# A minibinder against nicotinamide-nucleotide adenylyltransferase

The target is nicotinamide-nucleotide adenylyltransferase from Candidatus Roizmanbacteria.

Target sequence: MHYNTALLIGRFQPFHNGHLYLIKKALQKVDKLIIGIGSANIIDERNPYSTNLRQEMIEIVAKEEKLSDKIIQIISLDDFYNDKKWLEQIQKKAAKFDLVVGNNEWVNRILEKAGYPILRIGFYQRFKYEGEKIRQLIREGKKWQDRVPKYLISLL

Starting binder sequence: SLRRSLARIFRLHRNRFRSVFREFIRLFRQQGGKNAGRLFRAFLRDLRNVFRRLIRRIAEEIAKQ

Folding the sequences together gives this model.
């Protein structure tokens, strides 16, 4: 079974080296990626970075990693209490995709029930708390810069 | 040619400023005063970043001359 386009959903709070690893692993399996920025309607302690800033991070990554022809779409995804409404925004916004890549099981359950195959990247699980760690290090004035692609440092 | 390049740079960054402002208004309407400080900090960070990129792009374009 061969897949052409994957949907990859993350919070990117902030974008970090784990996300870059995940993107590159996904592109070993598919030709194109659609990136979904989750929790686009939330700014809070755990989600301090705006959707505009997170989209800019991903655009810069695509340029700097020479992936602009492979990352074909970036969409924003609001949180909803209703799973059906959450799924409907993807169906409305996203170009056609035939695979979902990620390790978030809430996302995976909804999309698998809708009929999409799920690719979990086992090694990516080690980055489960990386965003939280980076945000903590920034607050404490401690070294965090080696955890993100160097070209994103000035944004944070 | 410099004039055309600068006009394109300004137009692009004008659109980015508009997007930043639009997001701030949307989120402020949804979350209001309870989260206003955090929303405003995110807004200011976004404005700073767009402004920094604009200045860098202008300087780079002039340096090509």
């Amino acid at each position: 079974m061969h897949y052409n386009t994957a949907l990859l959903i993350g919070r990117f709070q902030p974008f970090h080296n784990g996300h870059l690893y995940l993107i590159k692993k996904a592109l070993q399996k598919v030709d194109k990626l659609i990136i979904g920025i989750g929790s686009a309607n939330i700014i809070d302690e755990r989600n301090p970075y705006s959707t505009n800033l997170r989209q800019e991070m991903i655009e810069i990554v695509a340029k700097e990693e020479k992936l602009s022809d492979k990352i074909i779409q970036i969409i924003s995804l609001d949180d909803f209490y209703n799973d059906k409404k959450w799924l409907e925004q993807i169906q409305k916004k996203a170009a056609k995709f035939d695979l979902v890549v990620g390790n978030n099981e809430w996302v995976n359950r909804i999309l698998e029930k809708a009929g999409y195959p799920i690719l979990r990247i086992g090694f990516y699980q080690r980055f489960k708390y990386e965003g939280e760690k980076i945000r903590q290090l920034i607050r404490e004035g401690k070294k965090w810069q080696d955890r993100v692609p160097k070209y994103l440092i000035s944004l944070l | 040619s410099l004039r055309r390049s600068l006009a394109r740079i300004f137009r692009l960054h004008r659109n980015r400023f508009r997007s930043v402002f639009r997001e701030f208004i949307r989120l402020f309407r949804q979350q209001g005063g309870k989260n206003a400080g955090r929303l405003f900090r995110a807004f200011l960070r976004d404005l700073r970043n767009v402004f920094r990129r604009l200045i860098r792009r202008i300087a780079e374009e002039i340096a090509k001359q």

All structures and outcomes here come from computed predictions of the interface, not from measurements.

## The second helix and its neighbours across the interface

Trial 1 makes A42Q and N49K in the binder's second helix. A42 only grazes target I43 and P48, while N49 rests against target L155 and hydrogen-bonds to its backbone. After these mutations, the binder shows a large predicted loss in affinity relative to the parent sequence, the best design so far. Q42 meets target I43 and S50, and K49 keeps the backbone bond, but binder S19 and E23 lose contacts along target S50 to N52. The larger glutamine may crowd that polar patch.

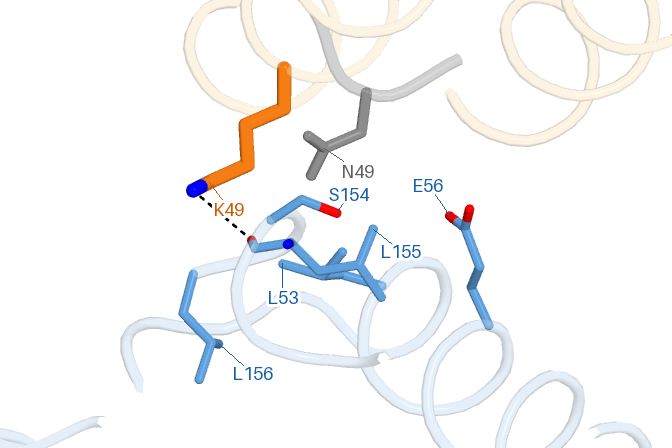
N49K beside target L53, E56 and L155, with the old side chain gray, the new one orange and target residues blue. Here and below, any dashes link polar atoms that lie close in one sampled model; some don't hold up in repeat predictions, and the text doesn't count them.

Trial 2 combines V20L, L27Q and Q31R in the first helix with R48V in the second. V20 lies against target N52, L27 and Q31 engage target N41, and R48 brushes target S154 and L155. In this binder, the mutations sharply reduce predicted binding. No reliable bound arrangement emerges, so the contacts cannot show which change is responsible.

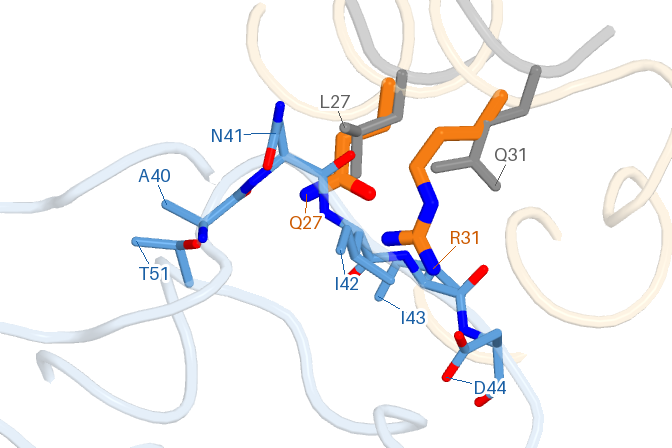
Q31R and L27Q laid onto the earlier design's pose, near target N41, I42 and I43.

Trial 3 makes R45V and R52Y in the second helix. R45 lies along target Y49 and L53, and R52 just reaches target S154. The pair leaves the modelled complex about as stable as before and is not kept. V45 only skims target L53 and L155, and Y52 finds no lasting partner. Neither arginine seems essential in this background.

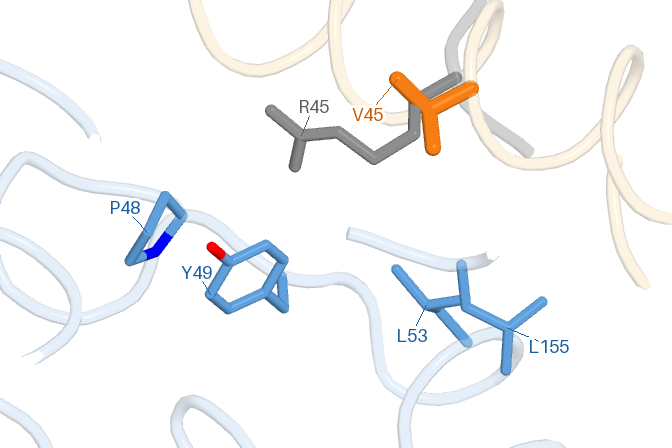
R45V with target P48, Y49, L53 and L155.

Trial 4 makes D46G and R53Y, also in the second helix. D46 hydrogen-bonds to target S50, and R53 forms a salt bridge with target E56. In this variant, the predicted interaction is greatly weakened. The binder cannot be placed with confidence. Removing two polar anchors is a plausible cause, and glycine may also loosen the helix.

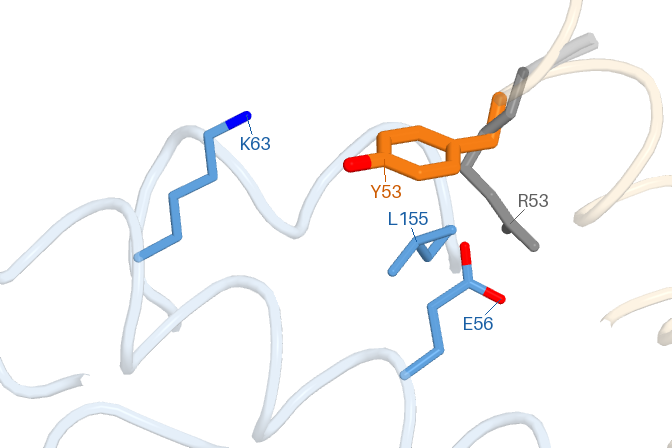
R53Y with target E56, K63 and L155.

Trial 5 pairs V20L, at the contact with target N52, with R48N, where the arginine lightly touches target S154 and L155. Following these mutations, the binder is expected to bind far less tightly. L20 still meets target N52 and N48 has no steady partner, while binder E23 loses its hold on target S50 and T51. Leucine's extra bulk may displace the neighbouring glutamate, although its effect is not isolated.

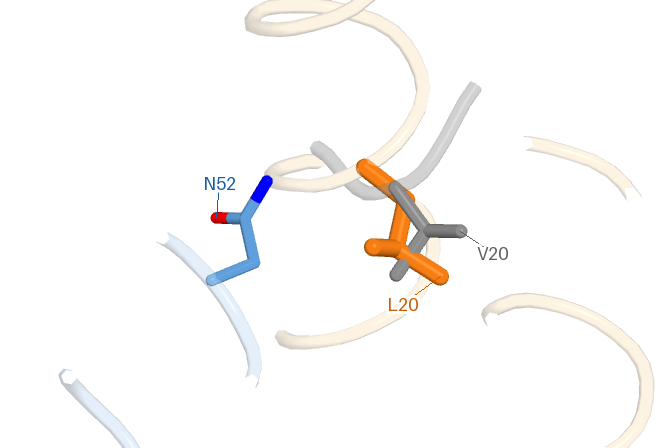
V20L beside target N52.

## The target's I43 loop and S50 to N52 patch

Trial 6 makes L27N in the first helix and L39I in the second. The leucines sit against target N41 and I43, respectively. After these mutations, the binder shows a predicted gain in affinity, and this variant becomes the parent sequence. N27 and I39 both contact target I43. Binder Q31 now settles against target I42 and I43, moving its hydrogen bond from the backbone of N41 to that of I43. The reshaped side chains probably let this loop nest more closely between the helices, though neither can be credited alone.

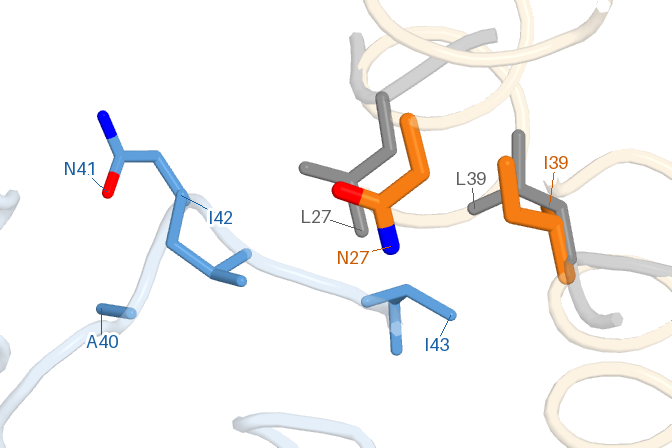
L27N and L39I with target N41, I42 and I43.

Trial 7 makes E23Q, Q31Y, N35D and R48I. E23 hydrogen-bonds to the side chains and backbone of target T51 and N52. Q31 and N35, the latter in the binder's connecting loop, bond to the backbone of target I43, and R48 now bonds to that of target L155. In this binder, the set severely reduces predicted binding. No dependable pose results, perhaps because hydrogen bonds are disturbed at three sites at once.

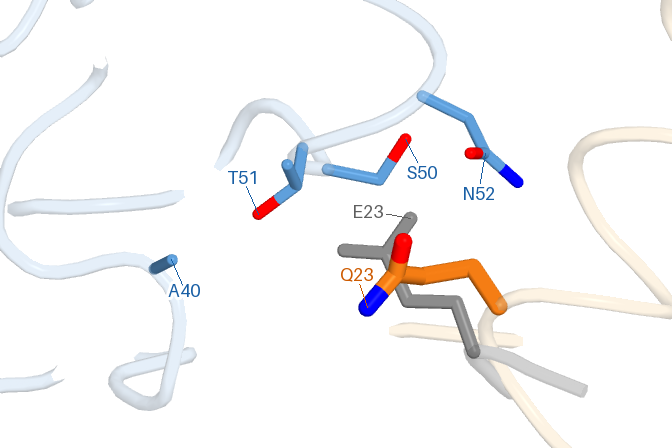
E23Q with target S50, T51 and N52.

Trial 8 makes S19N, E23Q, R38T and N49W. S19 and E23 both bond to target N52, R38 lies against target D44 and E45, and N49 holds target L155. The combination strongly destabilizes the modelled complex. W49 spreads over target L53, E56, I60 and L155, and T38 meets target D44 and P48, but N19 and Q23 scarcely reach target N52. Binder R26 also loses its salt bridge to target D78. The added nonpolar contact apparently cannot replace the polar network.

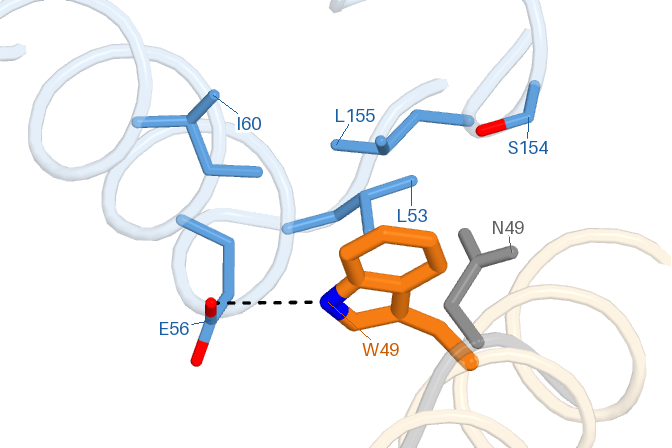
N49W with target L53, E56, I60 and L155.

Trial 9 makes I39F and R45M in the second helix. I39 touches target I43, and R45 runs along target Y49 and L53. In this variant, the predicted interaction is weakened. Both new residues keep those partners, and M45 adds target L156. However, binder Q31 no longer rests on target I42 and I43, and binder N35 loses its backbone bond there. Phenylalanine may be too large for the fit around this loop.

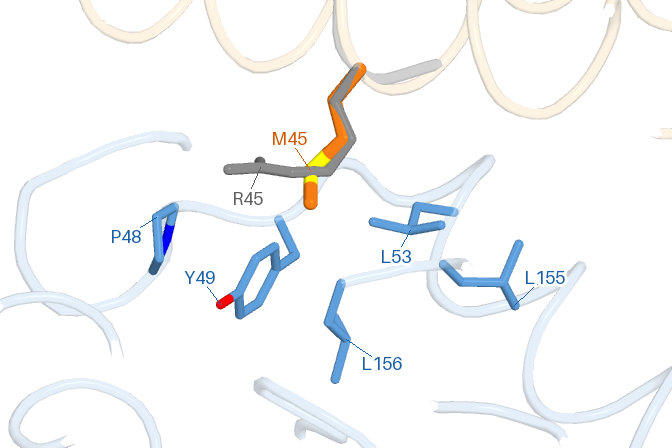
R45M with target Y49, L53 and L156.

## The polar contacts along both helices

Trial 10 makes R26Y, N27D, D46G and N49K. R26 pairs with target D78, N27 touches target I43, D46 bonds to target S50, and N49 bonds to the backbone of target L155. Following these mutations, the binder is predicted to bind much less tightly. Its position on the target is unresolved. Losing a salt bridge while adding negative charge near an acidic surface could contribute, as could the glycine.

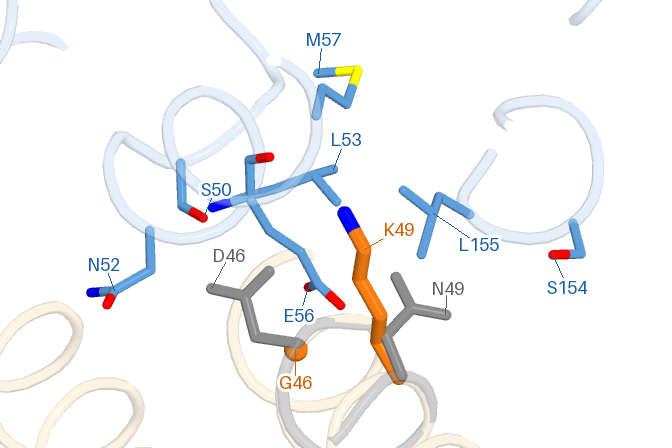
N49K and D46G laid onto the earlier design's pose, near target S50, L53 and L155.

Trial 11 makes N27S, Q30T, Q31R and R38L. N27 and Q31 hold target I43, Q30 grazes target N41, and R38 lies on target D44 and E45. After these mutations, computed affinity falls below that of the parent sequence. L38 keeps the arginine's partners, but S27 hardly reaches target I43, and T30 and R31 make no lasting contact. Binder N35 also loses its bond to target I43. A looser grip on the loop is the likely cause.

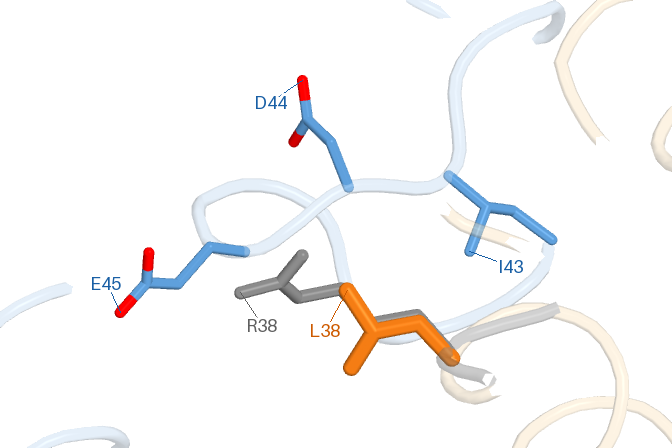
R38L with target I43, D44 and E45.

Trial 12 makes E23I and D46S. These acidic residues approach one patch from different helices, E23 bonding to target T51 and N52, and D46 to target S50. In this binder, the pair greatly reduces predicted binding. No convincing complex forms. Isoleucine's side chain cannot accept hydrogen bonds and serine has less reach than aspartate, so the patch probably loses its main partners.

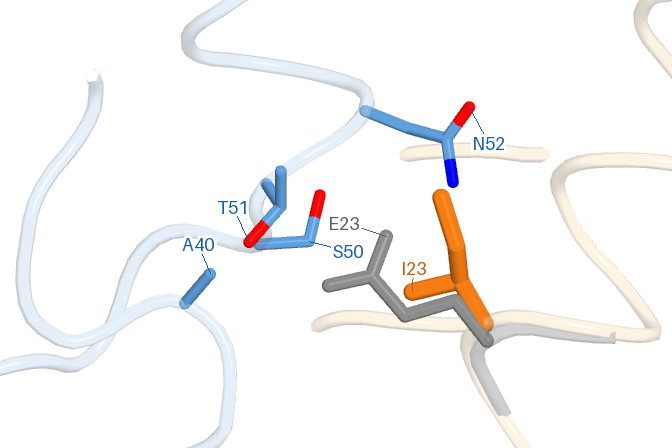
E23I laid onto the earlier design's pose, near target S50, T51 and N52.

Trial 13 makes R45Y and R53V. R45 contacts target Y49 and L53, and R53 pairs with target E56. The mutations markedly destabilize the predicted complex. Y45 gains hydrogen bonds to the backbone of target L155 and L156, but binder R48 loses its own bond there, and V53 cannot form the salt bridge. Contacts with target I43 also slip. Since valine is tolerated at binder position 45 in trial 3, the lost charge pair is a reasonable suspect, though tyrosine's bulk could also shift the binder.

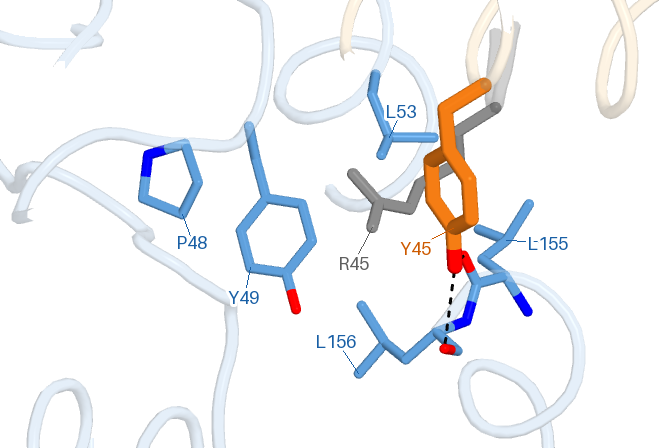
R45Y with target L53, L155 and L156.

## The binder's connecting loop and first helix

Trial 14 makes N35A and R38L. N35 bonds to the backbone of target I43 and touches target D44, while R38 lies against target D44 and E45. In this variant, the predicted interaction is roughly preserved, and the parent sequence stays. A35 only brushes target I43, and L38 keeps both acidic neighbours. This suggests that the asparagine's hydrogen bond and the arginine's charge are dispensable here.

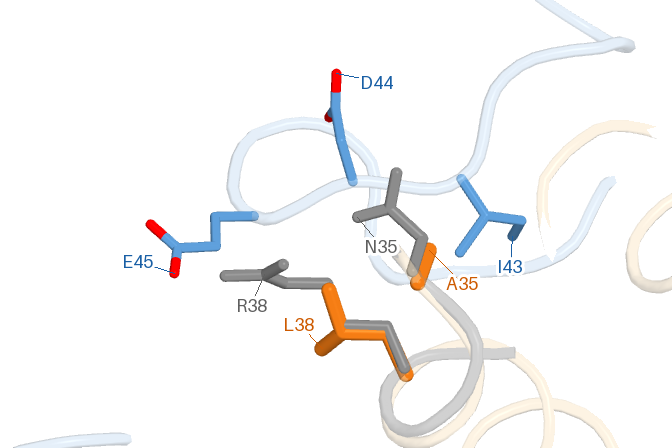
R38L and N35A with target I43, D44 and E45.

Trial 15 makes N35Y, R38L, E61A and K64A. N35 and R38 face target I43 to E45 as before, while E61 and K64, near the end of the second helix, have no steady target contact. Following these mutations, the binder is expected to bind more tightly, and all four enter the parent sequence. Y35 rests on target D44, L38 contacts target D44 and E45, and the alanines stay off the interface. Comparison with trial 14 suggests that the aromatic ring supplies useful surface, but an indirect effect of the alanines cannot be excluded.

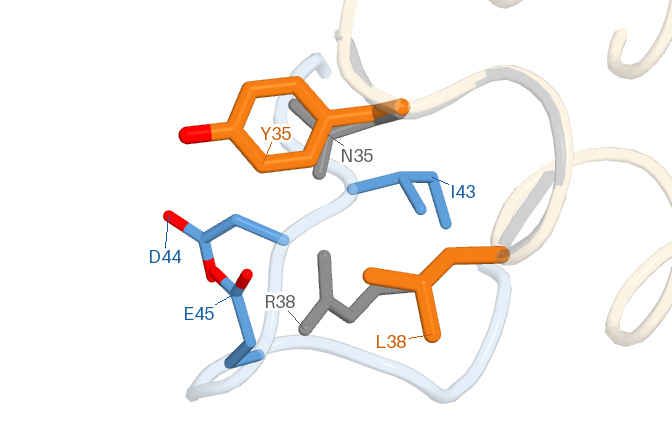
R38L and N35Y with target I43, D44 and E45.

Trial 16 makes E23V and N27H in the first helix. E23 spans target S50 to N52, and N27 touches target I43. The pair destabilizes the modelled complex and is dropped. H27 reaches across target N41, I42 and I43, but V23 merely leans on target N52. Binder R16 also loses a salt bridge to target E59. The missing glutamate hydrogen bonds probably outweigh the broader loop contact.

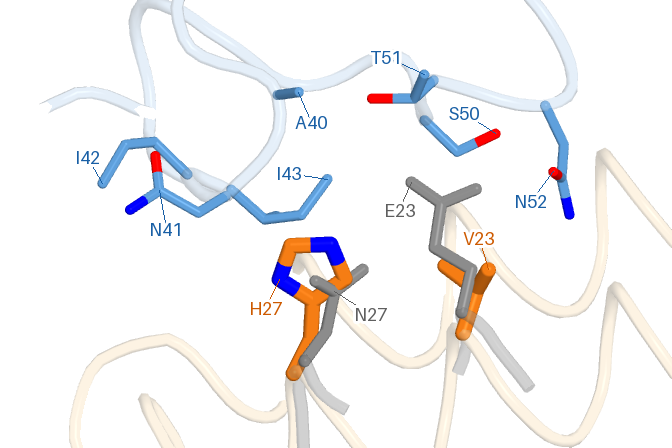
E23V and N27H with target N41 to I43 and S50 to N52.

## The whole interface

The best design comes from trial 15 and carries L27N, N35Y, R38L, L39I, E61A and K64A. Its interface is confidently modelled, and it is predicted to bind better than the starting binder.

Final binder sequence: SLRRSLARIFRLHRNRFRSVFREFIRNFRQQGGKYAGLIFRAFLRDLRNVFRRLIRRIAEAIAAQ

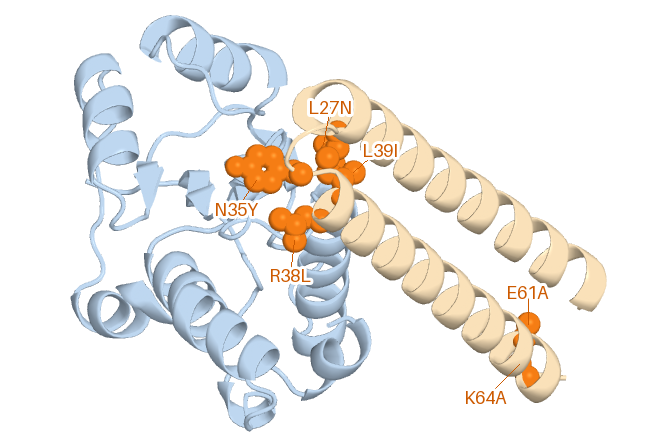
The final complex, with the target pale blue, the binder pale orange and side chains that differ from the start as orange spheres.

The predictions favor a polar core facing target S50 to N52, made of binder E23, D46 and S19, with a compact V20 alongside. Every variant that replaces E23 or D46 fares worse, although each also carries other mutations.

Around target I42 and I43, they favor the modestly sized N27 and I39, with Q31 bonding to the backbone. Beside target D44 and E45, the uncharged Y35 and L38 suffice. Elsewhere, basic side chains meet acidic ones, with binder R26 at target D78 and binder R16 at target E59. Binder R53 also seems worth keeping, though its bridge to target E56 is not among the final contacts. Binder R48, N49 and R52 offer hydrogen bonds to the backbone of target S154 and L155.

Binder positions 35, 38, 45 and 52 tolerate some change. The predictions argue against glycine in the middle of the second helix, against bulky replacements at binder positions 31 and 39, and against gaining contact area at the expense of the central hydrogen bonds.